The target was stage 0 sporulation initiation phosphotransferase B from Sporolactobacillus.

Target sequence: MMIEEEKGIQYISSARHVLLNDIQLIKGYLFMNRPKKANEVMDRITEKLRNHARLSHLHIPECAFYLIVYEWAAHPFLLQLKVSSDERDLSRYDRYFTDFFRGFFSILEEQVSDRVENLVEIIFENTESSYNIEVIFSGVLKDAIKARIRMNALKLNQTVDWVEHYVINDSPNEKMRWNLCLSIK

Starting binder sequence: SLKEELREKILEIVEEVKESGNTDNLEEIAEKVADVLMDLAEKKLKKKGGELTPEHIQLIKKGSKHLAAVIVSNPHRRSEIIEFAEEVLDSV

All complexes described here were modelled, and the binding outcomes drawn from them are predictions rather than measurements.

## Trial 1

Introducing K62A and R78A into the starting design had a strongly negative predicted effect. In binder helix 3, A62 still touched target F31. In helix 4, A78 kept its backbone hydrogen bond to target E117, but lost the arginine's hydrogen bond to the R115 backbone and its packing along R115 to E117, plausibly the greater cost.

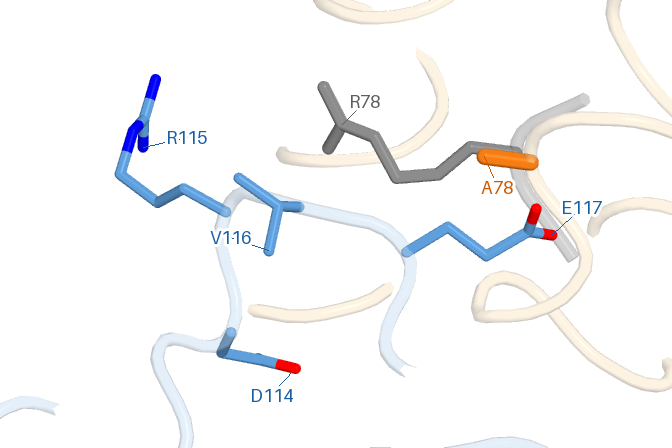
R78A is shown beside target D114 to E117, with the old side chain in grey, the new in orange and target residues in blue. Here and below, any dashes link polar atoms that lie close in one sampled model; some don't hold up in repeat predictions, and the text doesn't count them.

## Trial 2

With F84W and S91Y, both in helix 4, the modelled interface deteriorated sharply. W84 met the same target residues as phenylalanine (L25, G28, Y29 and M32), while Y91 exchanged a hydrogen bond to target R34 for contact with M32. Binder H66 and A69 also lost packing, suggesting that the larger rings disturbed the seating of helix 3.

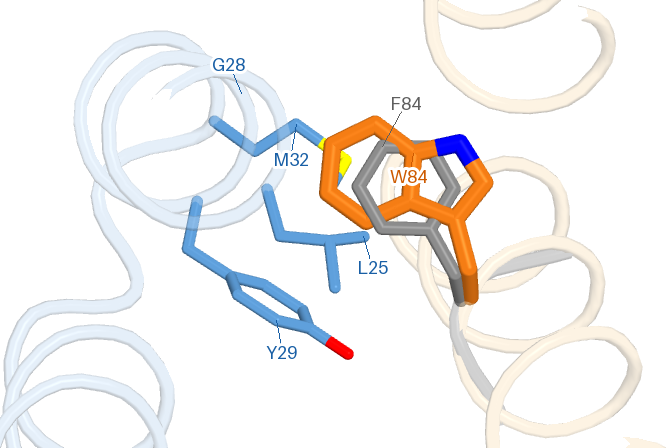
F84W is shown with target L25, G28, Y29 and M32.

## Trial 3

The predicted effect of K62L and R77V was strongly negative. In the incumbent, K62 lay against target F31 and the loop residue R77 against target L78. The variant could not be placed reliably on the target, so its contacts offered no explanation.

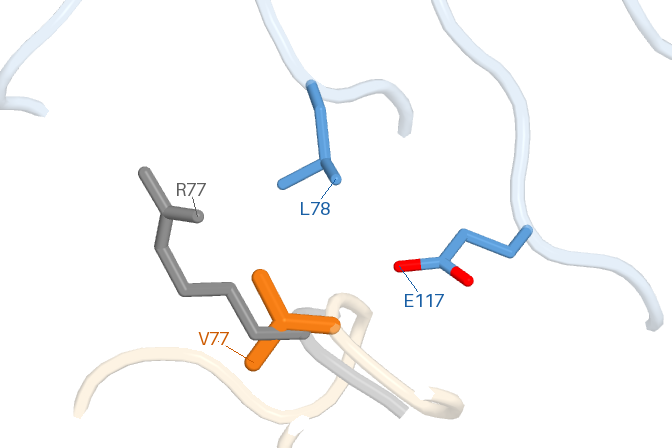
R77V appears alongside target L78 and E117.

## Trial 4

Combining S73L in helix 3 with E87Y in helix 4 caused a large deterioration of the modelled interface. L73 reached target H17 and L20 but lost the serine's hydrogen bond to N21. Y87 lay against target Y29, R34 and K37, giving up the glutamate's M32 contact and salt bridge to R34. The added bulk apparently did not compensate.

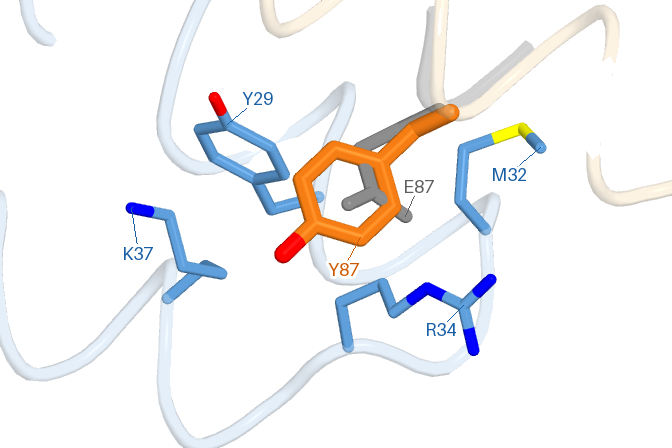
E87Y is drawn with target Y29, M32, R34 and K37.

## Trial 5

At the same positions, S73A and E87F had a strongly negative predicted effect. A73 touched target N21 without hydrogen bonding, and F87 made the same contacts as the tyrosine. Neither aromatic residue could pair a negative charge with target R34, a possible cause common to both trials.

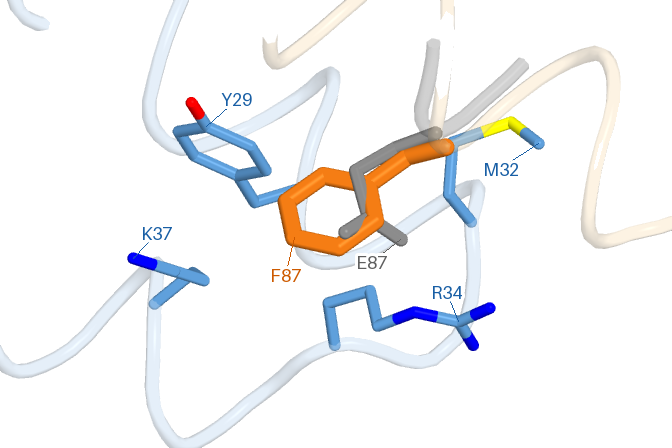
E87F is drawn with target Y29, M32, R34 and K37.

## Trial 6

G63L and H66R, both in helix 3, improved the modelled interface, and this variant became the incumbent. Whereas glycine had only grazed target F31, L63 packed against G28, F31 and M32, probably filling space over a nonpolar patch. R66 retained a hydrogen bond to target Q24 and contact with K27, though not the histidine's bond to the Q24 backbone. Elsewhere, binder R77 left target L78 and formed a salt bridge with D22. The two substitutions' contributions could not be separated.

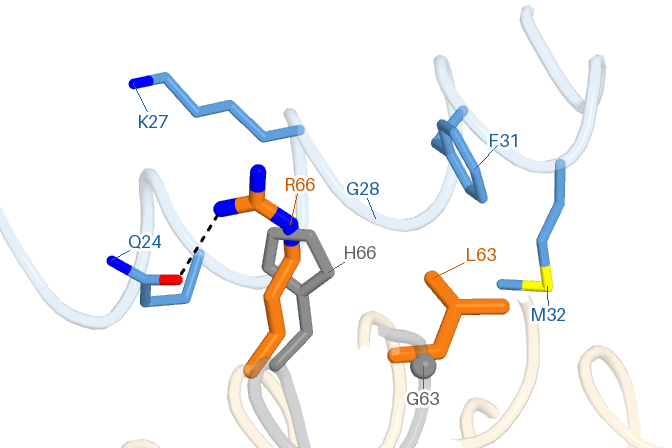
G63L and H66R are shown with target Q24, K27, G28, F31 and M32.

## Trial 7

The modelled interface deteriorated greatly when S79A and F84M were made in helix 4 of the new incumbent. A79 lost the serine's hydrogen bonds to target E117, and M84 no longer reached target L25. Either the missing hydroxyl or the exchange of a broad ring for a flexible chain could have been responsible.

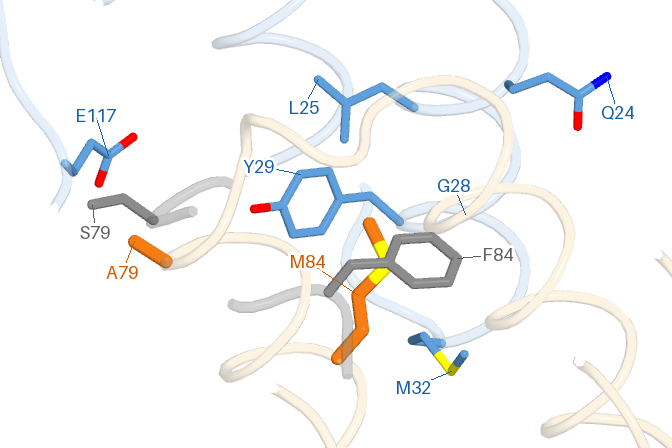
F84M and S79A appear with target L25, G28, Y29, M32 and E117.

## Trial 8

L63K and the loop substitution N74A had a strongly negative predicted effect. In the incumbent, L63 covered target G28, F31 and M32, and binder N74 touched target A74. No dependable complex emerged for the variant, so a penalty for placing charge on the nonpolar patch remained conjecture.

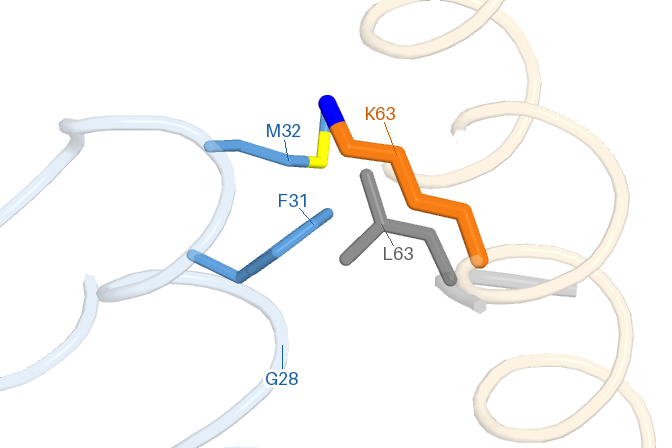
L63K is shown beside target G28, F31 and M32.

## Trial 9

A large deterioration of the modelled interface followed K62M and H76K. M62 preserved contact with target F31. In the binder loop, K76 abandoned target H75 and P76 for contact with L78 and a hydrogen bond to the target A73 backbone. Binder S73 and N74 also lost packing, suggesting that a ring at position 76 seated this region better.

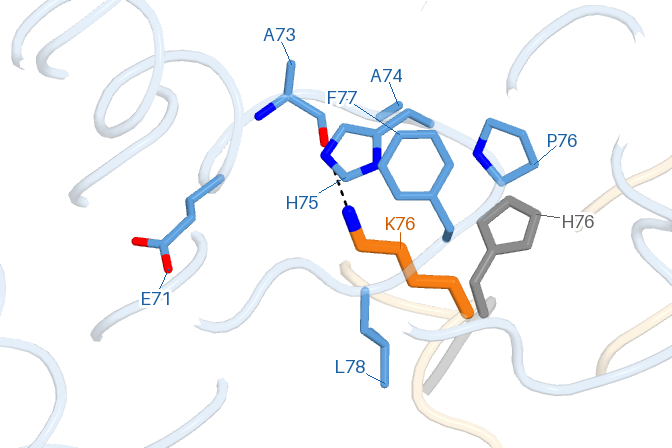
H76K is drawn with target A73, H75, P76 and L78.

## Trial 10

Pairing K62M with E80R in helix 4 gave a negative predicted effect. M62 again touched target F31, but the salt bridge from binder E80 to target R44 gave way to contact between two arginines. Repulsion between these positive charges was the likelier cause.

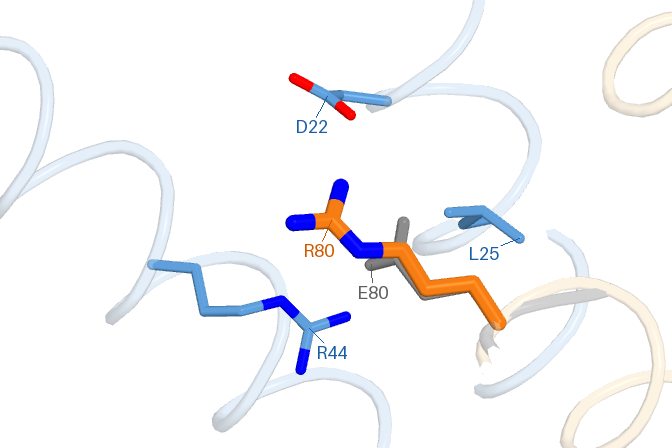
E80R is shown with target D22, L25 and R44.

## Trial 11

The predicted effect of S73G and H76Y was positive, and both joined L63 and R66 in the incumbent. G73 surrendered the hydrogen bond to target N21, while Y76 rested on target H75 and P76, as histidine had. The larger ring may have covered them better, or glycine may have eased the turn out of helix 3, but the contacts alone did not explain the gain.

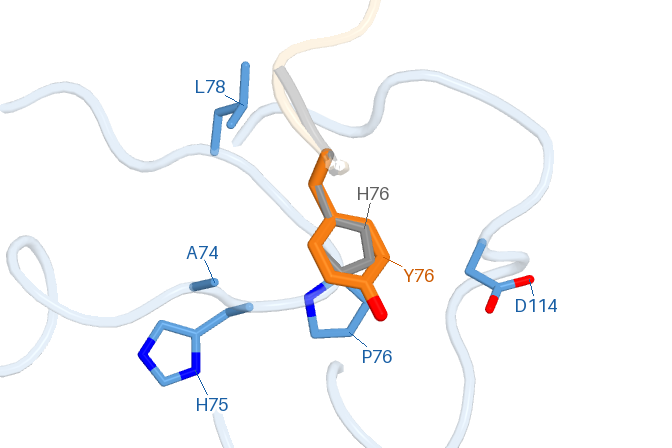
H76Y appears beside target A74, H75, P76 and L78.

## Trial 12

With Y76V and E87L, the modelled interface deteriorated sharply relative to the new incumbent. V76 kept contact with target P76 but lost H75. L87 touched target Y29, M32, R34 and K37, yet could not form the R34 salt bridge. As with the aromatic replacements at this position, packing seemed a poor substitute for charge pairing.

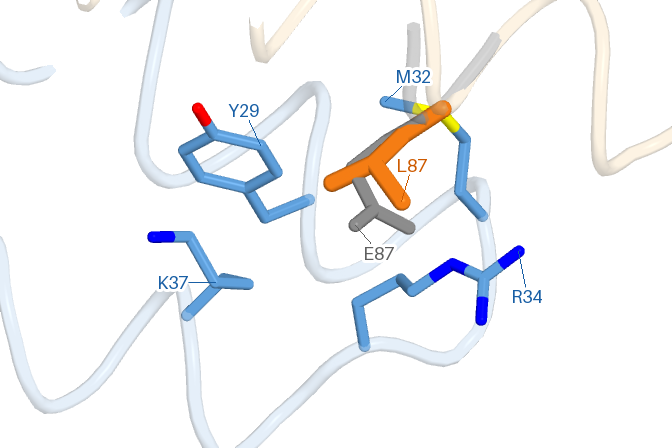
E87L is drawn with target Y29, M32, R34 and K37.

## Trial 13

The loop substitutions N74I and Y76G had a strongly negative predicted effect. Binder residue 74 switched from target A74 to V18, and G76 lost the ring's packing on target H75 and P76. Binder R77 also came near the positively charged target K48, consistent with an unfavourable rearrangement of the loop.

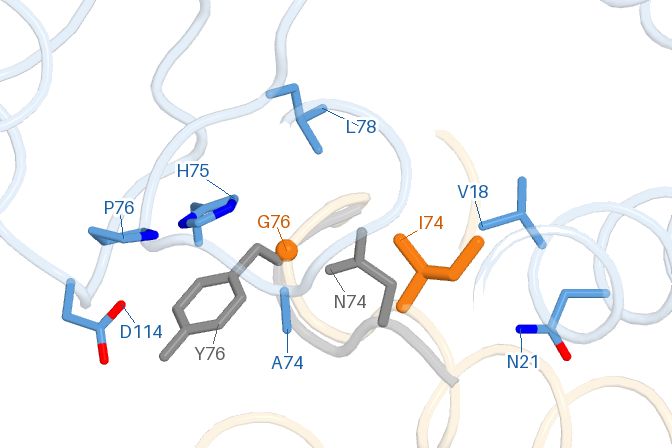
Y76G and N74I are shown with target V18, A74, H75, P76 and L78.

## Trial 14

K18N in helix 1, together with F84T, made the modelled interface deteriorate greatly. N18 lost the lysine's hydrogen bond to the target D114 backbone. T84 still touched target L25 and hydrogen bonded to Y29, but no longer packed across G28, Y29 and M32. A small polar side chain probably left this surface poorly covered.

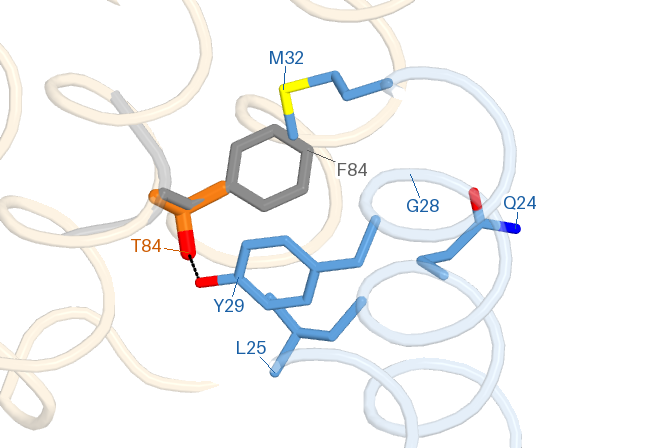
F84T appears with target L25, G28, Y29 and M32.

## Trial 15

For R77V and E83N, the predicted effect was negative. V77 touched target L78 instead of pairing with D22, and N83 in helix 4 lost the salt bridge to target K37, which binder E87 took up. The original residues had also lain near like charges, target R44 and E40 respectively, but removing that repulsion apparently did not offset the losses.

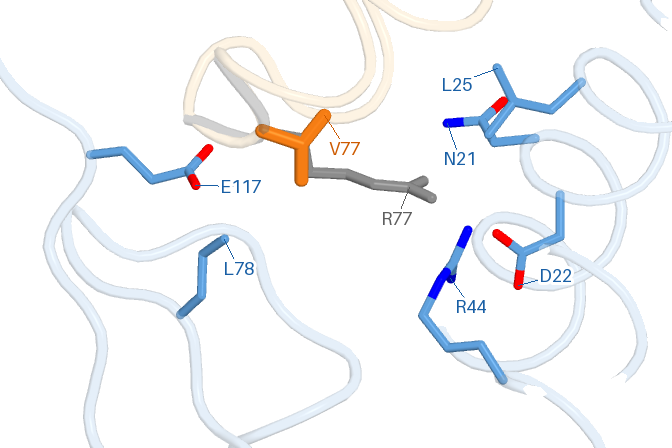
R77V is shown with target D22, R44 and L78.

## Trial 16

The modelled interface deteriorated with Y76H and R77N. The restored histidine kept contact with target H75 and P76, while N77, like valine, traded the target D22 salt bridge for contact with L78. The lost charge offered one explanation, although the smaller ring could also have contributed.

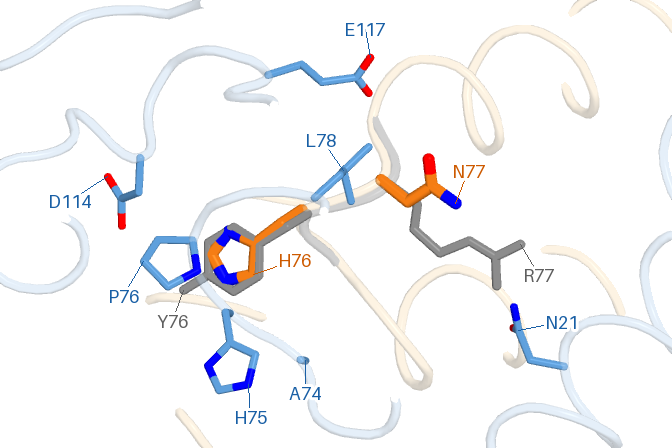
Y76H and R77N are drawn with target A74, H75, P76 and L78.

## Trial 17

Y76G combined with F84V had a strongly negative predicted effect. The substitutions removed the ring lying on target H75 and P76 and the ring spanning target L25, G28, Y29 and M32. Lost packing was a reasonable inference, but the variant's placement was too uncertain to examine.

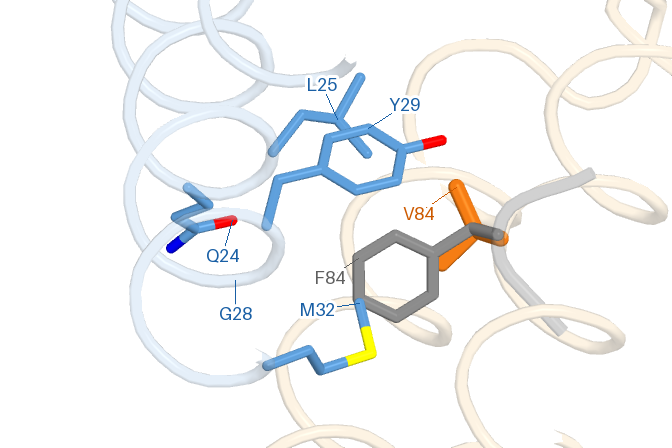
F84V is shown with target L25, G28, Y29 and M32.

## Trial 18

L59F and R66K, both in helix 3, left the modelled interface essentially unchanged, and the incumbent was retained. F59 touched target M32 as well as F31. K66 preserved the arginine's hydrogen bond to target Q24 and packing on Q24 and K27, and added G28. Both positions appeared to tolerate chemically similar side chains.

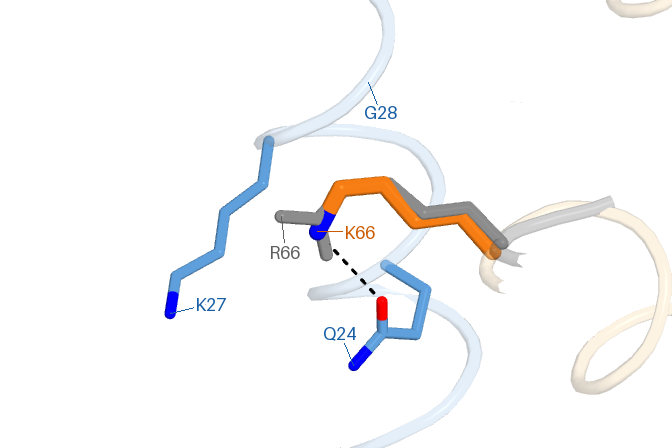
R66K appears beside target Q24, K27 and G28.

## The final design and the target's preferences

The best design overall came from trial 11 and carried G63L, H66R, S73G and H76Y. Its interface was modelled with confidence and was greatly improved over that of the starting design.

Final binder sequence: SLKEELREKILEIVEEVKESGNTDNLEEIAEKVADVLMDLAEKKLKKKGGELTPEHIQLIKKLSKRLAAVIVGNPYRRSEIIEFAEEVLDSV

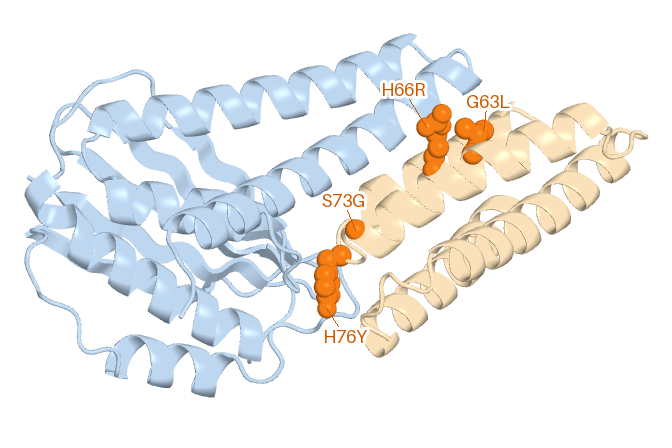
The final complex is shown with the target in pale blue, the binder in pale orange and side chains that differ from the start as orange spheres.

Because substitutions were always tested in pairs, preferences at single positions remained inferences. The predictions favoured hydrophobic cover of the target helix face formed by L25, G28, Y29, F31 and M32, supplied by binder L63 and F84 with support from L59, V70 and V88. Beside this patch, either arginine or lysine at binder position 66 suited target Q24 and K27. In the binder loop, an aromatic ring at 76, tyrosine in the best design, was favoured against target H75 and P76.

Around these contacts, the predictions favoured complementary charges: binder R77 against target D22, and binder E80, E83 and E87 against target R44, K37 and R34, respectively. They also favoured keeping binder R78 and S79 hydrogen bonded to the target loop at R115 to E117, whereas the bond from binder S73 to target N21 was dispensable alongside H76Y.

The binder changes to avoid, on these predictions, were a charge at 63, loss of the ring at 76, a larger, smaller or more flexible residue at 84, and removal or reversal of the salt-bridging charges, even where the replacement touched more of the target.